Fitting a nanobody to a bacterial antibiotic biosynthesis monooxygenase

This site asks a binder to cover greasy and charged groups at once. Its helices and loops mix alanines, prolines and aromatic rings with acidic and basic side chains. Burying nonpolar surface is generally favorable, but taking water from a charge is costly unless a partner replaces it.

The target sequence, possibly one domain of the protein, is: MFVRIYWGKTYPGSWDAIERSYRGLMAIEAPGLLGRLVTRDTNDPENLFTITFWADRQSVDDWEASRAYAETFAAALKPFIVGAQSVSLCEVKLADMAGLVRVAQARAGERPD

The starting nanobody is: EVQLVESGGGLVQPGGSLRLSCAASGYTGSINTEGWYRQAPGKGREFVAAIFRWGFIAYADSVKGRFTISRDNSKNTVYLQMNSLRAEDTAVYYCAAVGFYDDSDDYWGQGTQVTVSS

Structure prediction before any mutation:
């Protein structure tokens, strides 16, 4: 499993615009994509982190090379980024996700049917 | 290449209105977003408004409800209608065209001065 961590420095006062730009994109699927987080640094609101979880390295490479990525997520941020940005692609070596799984399973059991 | 020419800046009283225009030439299919940014003396440049190729429109919190961005495709021109102007809106306003791809250049106009003063 791989985690892609994007960091970008945003223009002041852009957060609501960024969130609205991304909201329509969160449902976009990609082969091997397991999940997405769009996060804001609590200590510096001009630091944005997007975090994606991937089944394998090839899925990340295919996604990053795609026109779908370029024309959606990359394009959605570009007007709001001052200039400083980075990407870290991390291989997961150790994981404890039991709490996340319990929360997700509890929400599934709470649906009225 | 893309060239951007801003116009419509000037001196206006508080509560007044101005319309900025950004005429573009040399457009390619690689431009995703057209927008307005501003810079007051001694401050960093800040985002004002943007219109995306797919029709999404974004505003900075400080201008929501007062400013309206629009595009006339037949003229390759982007407008910024600025209403209820305040002293804090005083800045040089820049038009920008932002490309889809990482290797695409962003294009900037030379700026137009907006001054809100009694």
């Amino acid at each position: 499993m791989f985690v892609r961590i994007y960091w970008g420095k945003t223009y002041p006062g852009s957060w609501d615009a960024i969130e609205r730009s991304y909201r329509g994109l969160m449902a976009i699927e990609a082969p091997g994509l397991l999940g997405r987080l769009v996060t804001r640094d609590t200590n510096d609101p001009e630091n944005l982190f997007t975090i994606t979880f991937w089944a394998d390295r090839q899925s990340v490479d295919d996604w990053e090379a795609s026109r779908a990525y370029a024309e959606t997520f990359a394009a959605a941020l570009k007007p709001f980024i001052v200039g400083a940005q980075s990407v870290s692609l991390c291989e997961v070596k150790l994981a404890d996700m039991a709490g996340l799984v319990r929360v997700a399973q509890a929400r599934a059991g709470e649906r009225p049917d | 290449e893309v060239q951007l020419v801003e116009s419509g800046g000037g001196l206006v009283q508080p509560g007044g209105s101005l319309r900025l225009s950004c005429a573009a030439s040399g457009y390619t299919g690689s431009i995703n977003t057209e927008g307005w940014y501003r810079q007051a003396p001694g401050k960093g440049r800040e985002f004002v408004a943007a219109i995306f190729r797919w029709g999404f429109i974004a505003y900075a919190d400080s201008v929501k409800g007062r400013f309206t961005i629009s595009r006339d495709n037949s003229k390759n021109t982007v407008y910024l209608q600025m209403n209820s102007l305040r002293a804090e809106d005083t800045a040089v306003y820049y038009c920008a065209a932002v490309g889809f791809y990482d290797d695409s250049d962003d294009y900037w106009g030379q700026g137009t001065q907006v001054t809100v003063s009694s």

Numbering is sequential along each chain, with no antibody scheme, and all mutations are in the binder. Every structure and outcome here is computed, and none has been confirmed by experiment.

At the start, the binder's CDR1 and CDR2 loops lie against target Ala75, Ala76, Pro79 and Phe80, with CDR2 also reaching Arg20 and Ser21. CDR3 meets target Ala70, Glu71 and Lys78, and the framework covers target Tyr11. Each design is compared with the working design, the best so far.

Q: What does Thr33→Arg do in CDR1?

A: Predicted affinity decreases sharply. Thr33 rests against target Pro79, and with arginine the complex can no longer be modelled with confidence. A long, charged side chain probably fits poorly where a short one meets the proline ring. Thr33 stays.

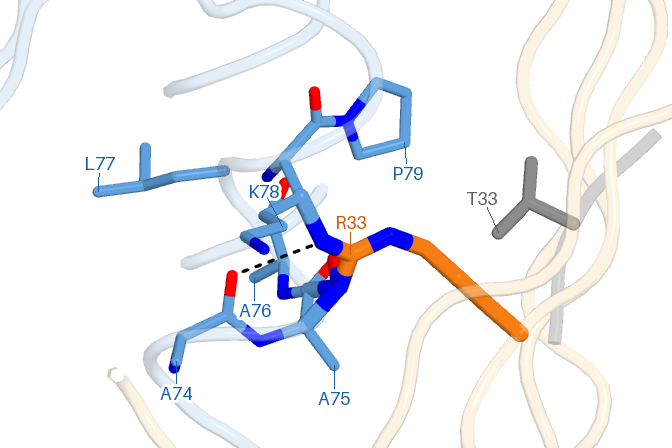
Thr33→Arg near target Ala75, Lys78 and Pro79, with the old side chain gray, the new one orange and target residues blue. Each close-up shows one of several predicted models, with close polar atoms joined by dashes; some don't hold up in repeat predictions, and the text doesn't count them.

Q: How does Ile57→Glu fare in CDR2?

A: Predicted affinity is about the same. Isoleucine only grazes target Arg20, and glutamate does likewise. The opposite charges form no salt bridge, perhaps because they are too far apart. The mutation is not kept.

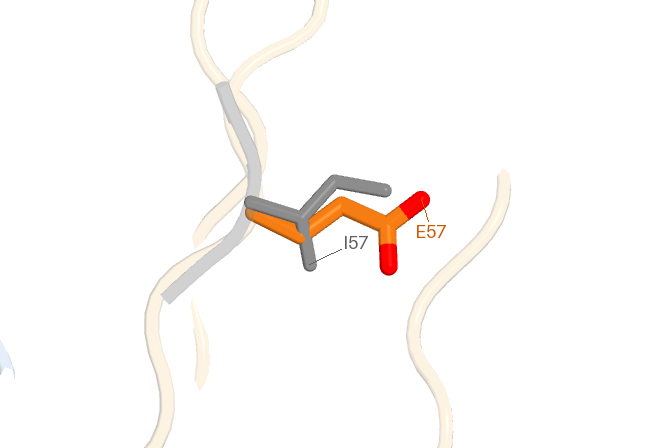
Ile57→Glu, with no target residue close enough to draw.

Q: What about Ile57→Tyr + Tyr101→Trp, in CDR2 and CDR3?

A: The pair is expected to hurt. Ile57 is peripheral, whereas Tyr101 lies against target Ala70 and hydrogen-bonds through its backbone to target Lys78. The variant has no reliable binding pose. Either larger ring could crowd its surroundings, and neither is tried alone. Both are dropped.

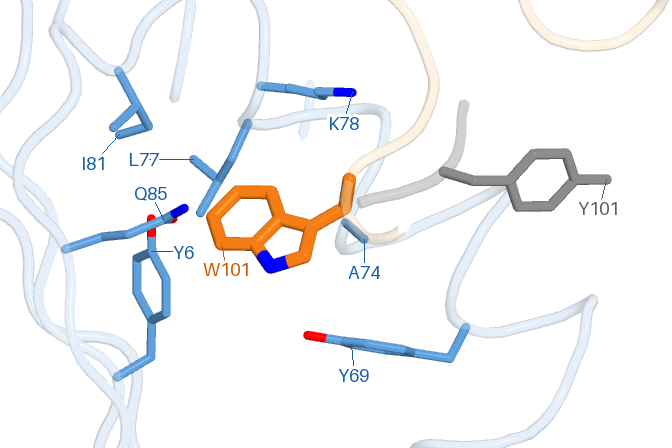
Tyr101→Trp, with the variant laid onto the earlier design's pose, near target Tyr69, Leu77, Lys78 and Ile81.

Q: What follows from Phe56→Met in CDR2?

A: Predicted affinity holds steady. Phenylalanine covers target Arg20 and Ser21, while flexible methionine keeps only Ser21. Elsewhere, binder Arg45 gains contact with target Tyr11, which may offset the loss. The working design keeps Phe56.

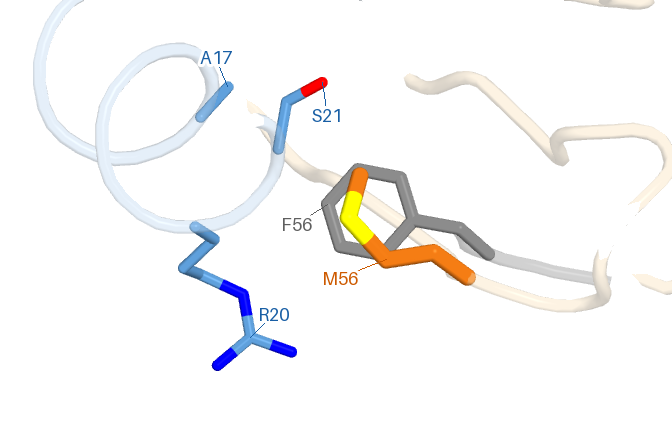
Phe56→Met beside target Ala17, Arg20 and Ser21.

Q: How does the design respond to Asp106→His in CDR3?

A: Predicted affinity increases. Aspartate forms a salt bridge with target Lys78, and histidine gives this up to lie against target Pro79. Binder Glu46 also comes against target Pro12. An exposed salt bridge competes with water and can be worth little, so a ring on proline may be the better trade. His106 joins the working design.

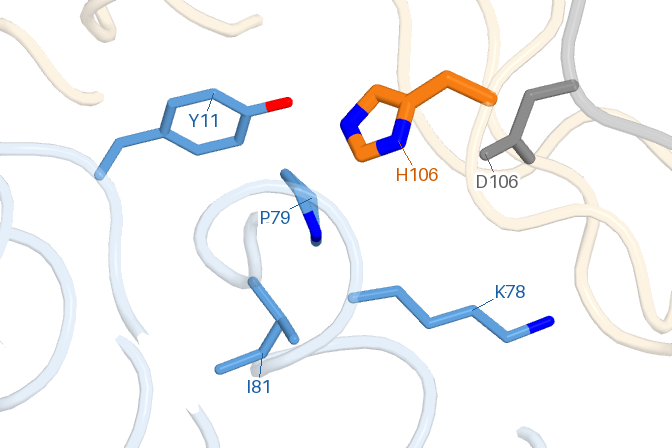
Asp106→His among target Tyr11, Lys78, Pro79 and Ile81.

Q: What is the effect of Trp54→Tyr + Phe56→Ser in CDR2?

A: This combination is expected to hurt badly. Trp54 covers target Ala75, and Phe56 covers target Arg20 and Ser21, but the variant cannot be placed confidently. Both replacements are smaller and more polar, so lost nonpolar cover is a plausible cause, though the blame cannot be divided. Neither is kept.

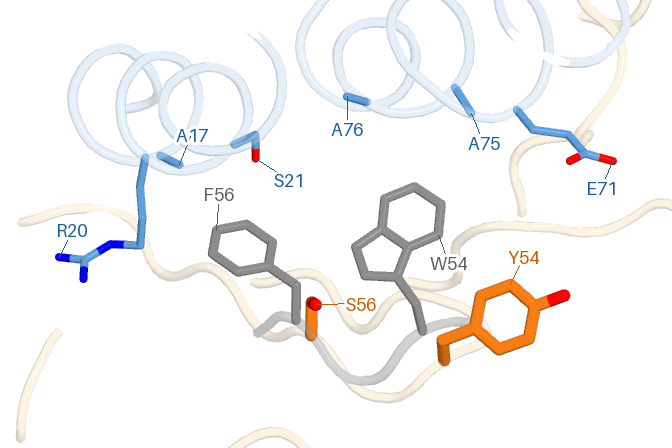
Trp54→Tyr + Phe56→Ser near target Arg20, Ser21, Ala75 and Ala76.

Q: What does Phe100→Leu do in CDR3?

A: It is expected to help. In the working design, Phe100 lies against target Glu71 and Ala75. Leucine keeps the Glu71 contact and loses Ala75, while its backbone gains a hydrogen bond to target Lys78. The smaller side chain may let the loop settle into a better position for that bond. Leu100 is carried forward.

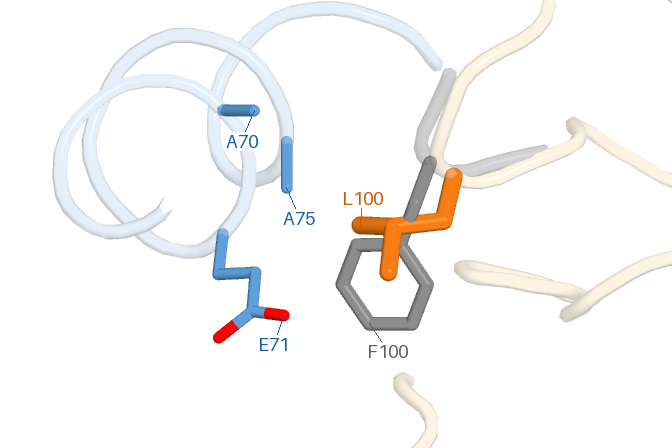
Phe100→Leu beside target Ala70, Glu71 and Ala75.

Q: How does Ser104→Asp fare in CDR3?

A: Predicted affinity is essentially unchanged. Serine just brushes target Lys78, and aspartate makes no lasting contact with the target. The acid probably stays in water instead of pairing with the lysine. Ser104 remains.

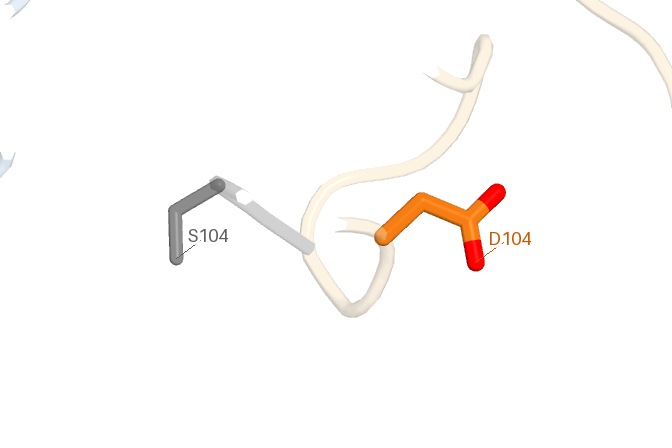
Ser104→Asp, with the old binder laid onto the new pose and no target residue close enough to draw.

Q: What comes of Ala58→Val in CDR2?

A: It is expected neither to help nor to hurt. Alanine touches target Ala17 in the working design, and valine reaches target Phe80 as well. The extra nonpolar bulk fits, but the added contact brings no clear gain. The working design is unchanged.

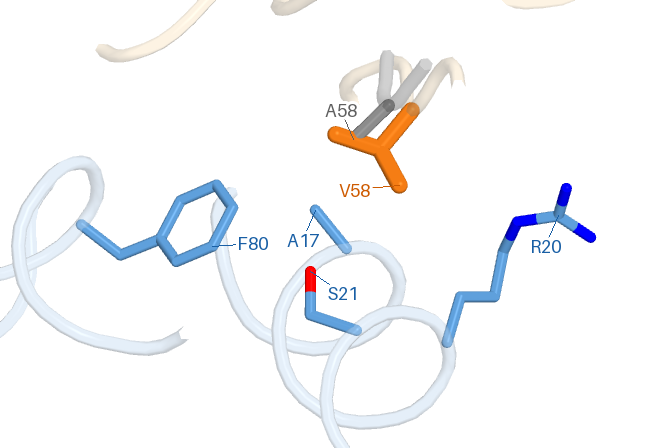
Ala58→Val among target Ala17, Arg20, Ser21 and Phe80.

Q: What happens with Tyr59→Gln + Ser104→Thr, in CDR2 and CDR3?

A: Predicted affinity stays roughly level. Tyr59 skims target Ala17, and glutamine skims both Ala17 and Arg20. Threonine, like serine, only brushes target Lys78, while binder Ala58 picks up target Phe80. Both mutated positions seem too peripheral to matter much, and neither change is kept.

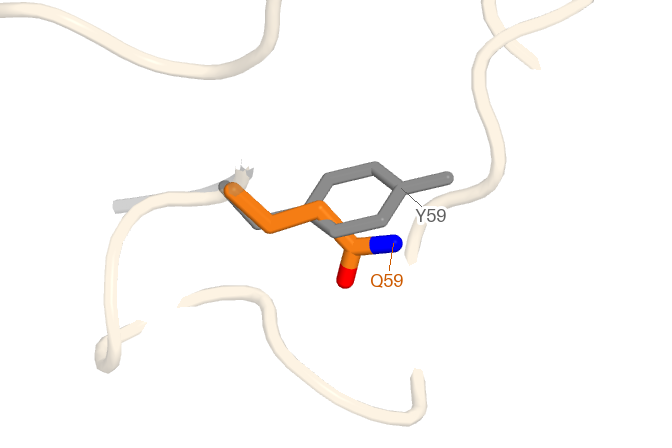
Tyr59→Gln, with no target residue close enough to draw.

Q: And Phe56→Tyr + Ser104→Gly, in the same two loops?

A: There is little change in predicted affinity. Tyrosine keeps the ring's contacts with target Arg20 and Ser21 and adds a hydrogen bond to the backbone of target Ala17. Glycine loses the faint contact with target Lys78, and binder Ala58 switches from target Ala17 to Phe80. The new bond may merely replace one made with water. The pair is set aside.

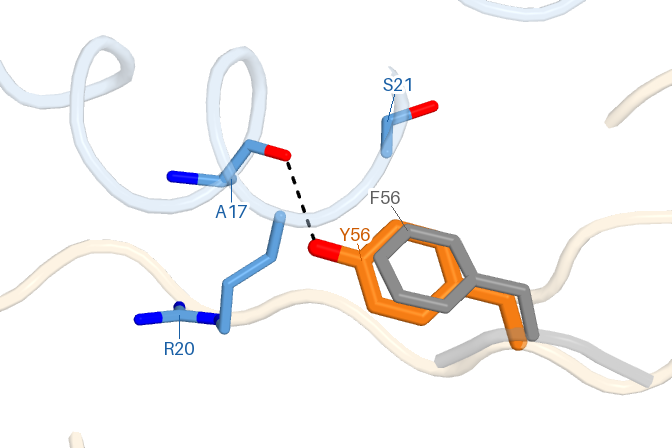
Phe56→Tyr beside target Ala17, Arg20 and Ser21.

Q: What does Phe56→Leu do in CDR2?

A: Predicted affinity increases. Leucine keeps phenylalanine's contacts with target Arg20 and Ser21, and binder Phe52 now reaches Ser21 too. A compact, branched side chain may leave Phe52 more room than either aromatic ring does, while holding the Arg20 contact that methionine loses. Leu56 enters the working design.

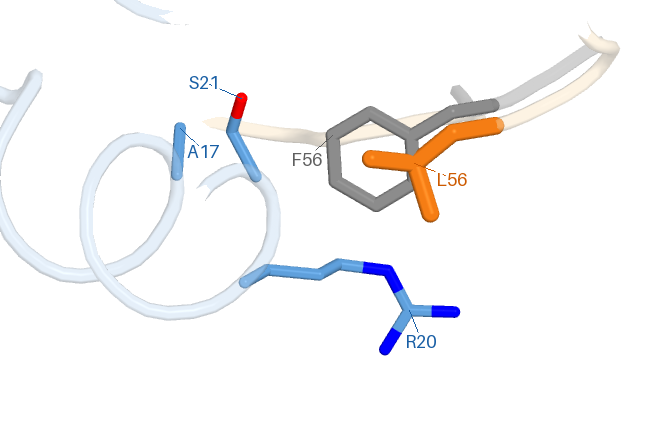
Phe56→Leu beside target Ala17, Arg20 and Ser21.

Q: How does Asn32→Glu + Thr33→Asn fare in CDR1?

A: A large decrease in affinity is predicted. Asn32 touches target Ala75 and hydrogen-bonds to its backbone, and Thr33 rests on target Pro79. The variant yields no trustworthy pose. Charged glutamate cannot donate a hydrogen bond as asparagine does, and Asn33 lacks threonine's methyl group, so either change could be responsible. Both are discarded.

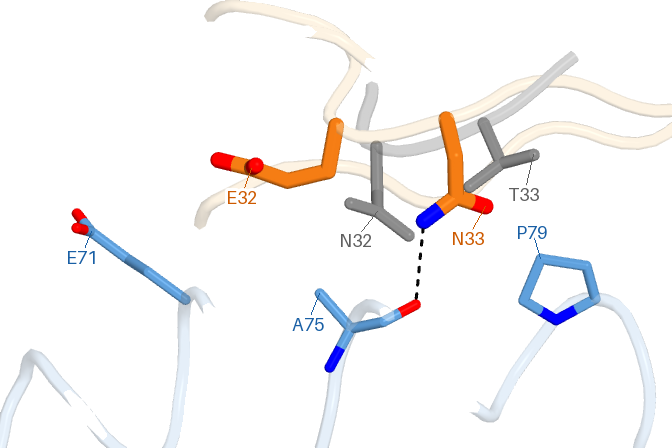
Asn32→Glu + Thr33→Asn near target Glu71, Ala75 and Pro79.

Q: What is the result of Ala58→Val + Gly99→Arg, in CDR2 and CDR3?

A: Together they are expected to help. Valine extends alanine's contact with target Ala17 to target Arg20 and Phe80. Arg99 keeps glycine's backbone hydrogen bond to target Lys78, and binder Leu100 gains target Ala75. Valine may fit better now that Leu56 is nearby, or replacing glycine may stiffen CDR3. Valine alone was neutral in an earlier setting and arginine is never tried alone, so the credit stays with the pair. Both are carried forward.

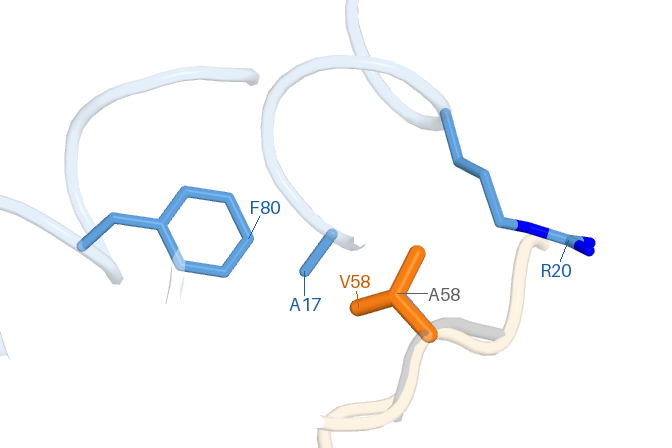
Ala58→Val among target Ala17, Arg20 and Phe80.

Q: What about Arg53→Ser in CDR2?

A: Predicted affinity scarcely moves. Arginine is only at the fringe of target Glu71, and serine makes no steady contact. Binder Leu100 also lets go of target Ala75. The arginine's charge apparently contributes little, but with no gain from the change, Arg53 stays.

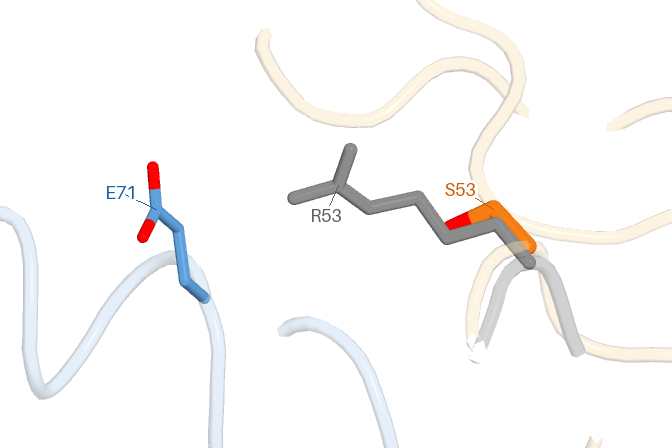
Arg53→Ser near target Glu71.

Q: What does Ser104→Asp do in the present working design?

A: It again leaves predicted affinity about the same. Serine's slight contact with target Lys78 disappears, and aspartate finds no partner. Binder Val98 loses target Pro79 and binder Leu100 loses target Ala75, with no clear penalty. The mutation is not adopted.

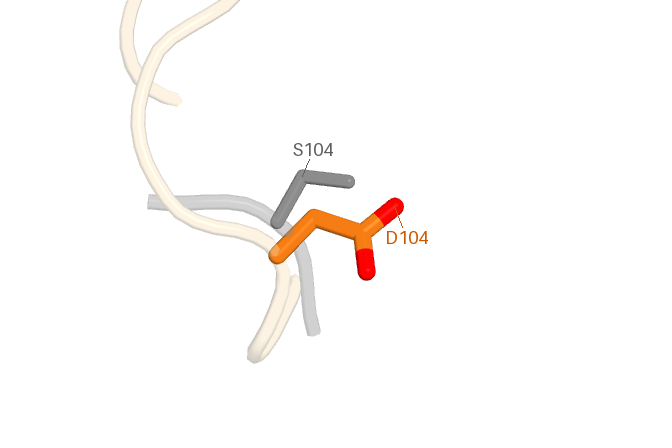
Ser104→Asp, with no target residue close enough to draw.

Q: How does Phe52→Leu fare in CDR2?

A: Predicted affinity decreases. Phe52 spans target Ser21, Ala76, Pro79 and Phe80, whereas leucine reaches only Ser21 and Phe80. Binder Trp54 loses target Ala75 and binder Leu56 loses target Ser21, although binder Tyr101 gains target Glu71. The broad ring probably both fills this patch and supports its CDR2 neighbors. Phe52 stays.

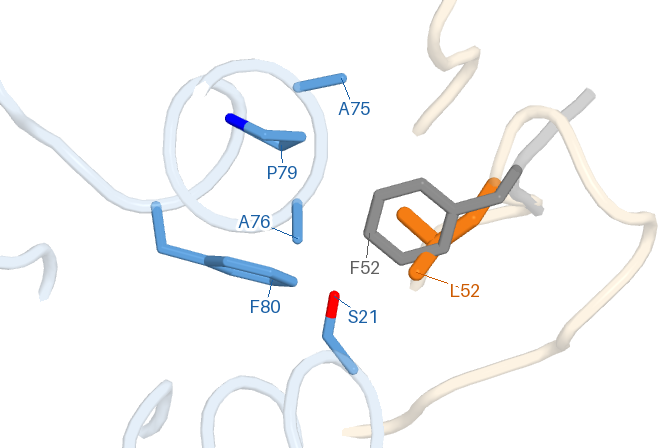
Phe52→Leu among target Ser21, Ala75, Ala76, Pro79 and Phe80.

The best design overall carries Phe56→Leu + Ala58→Val + Gly99→Arg + Phe100→Leu + Asp106→His. Its predicted affinity is far higher than that of the start, and its interface is modelled with confidence.

Its sequence is: EVQLVESGGGLVQPGGSLRLSCAASGYTGSINTEGWYRQAPGKGREFVAAIFRWGLIVYADSVKGRFTISRDNSKNTVYLQMNSLRAEDTAVYYCAAVRLYDDSDHYWGQGTQVTVSS

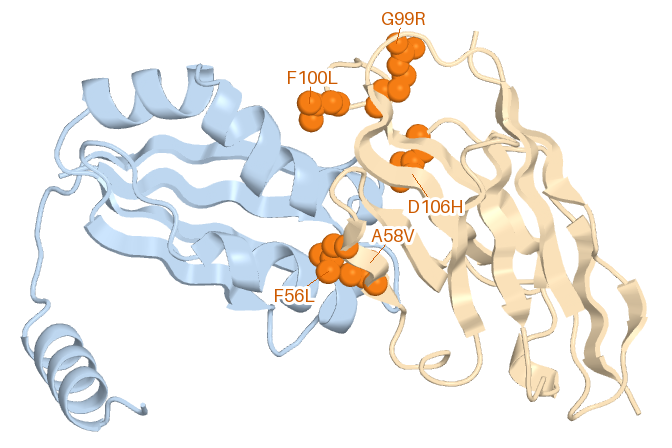
The whole final complex, with the target pale blue, the binder pale orange and side chains that differ from the start as orange spheres.

The predictions favor close, largely nonpolar cover of target Ala75, Ala76, Pro79 and Phe80. In the binder, that means a broad aromatic ring at 52, with Trp54, Asn32 and Thr33 retained around it. Toward target Ala17, Arg20 and Ser21, they favor branched aliphatic side chains: leucine at 56, and valine at 58, which is supported only together with Arg99.

In CDR3, the predictions favor leucine at 100 against target Glu71, and histidine at 106 against target Tyr11 and Pro79. Target Lys78 is held by hydrogen bonds from the binder's backbone, at Arg99 and Asp102 in the final model, and appears not to need a salt bridge. The unmutated framework completes the modelled interface, with Tyr37 and Trp108 on target Tyr11, Phe47 on target Phe80, and Lys64 paired with target Asp16.

The predictions argue against arginine at binder position 33, leucine at 52, and the paired changes tried at 32 and 33, at 54 and 56, and at 57 and 101. Substitutions at the edge, at 53, 59 and 104 or glutamate at 57, are expected to offer little, even when an opposite charge lies nearby on the target.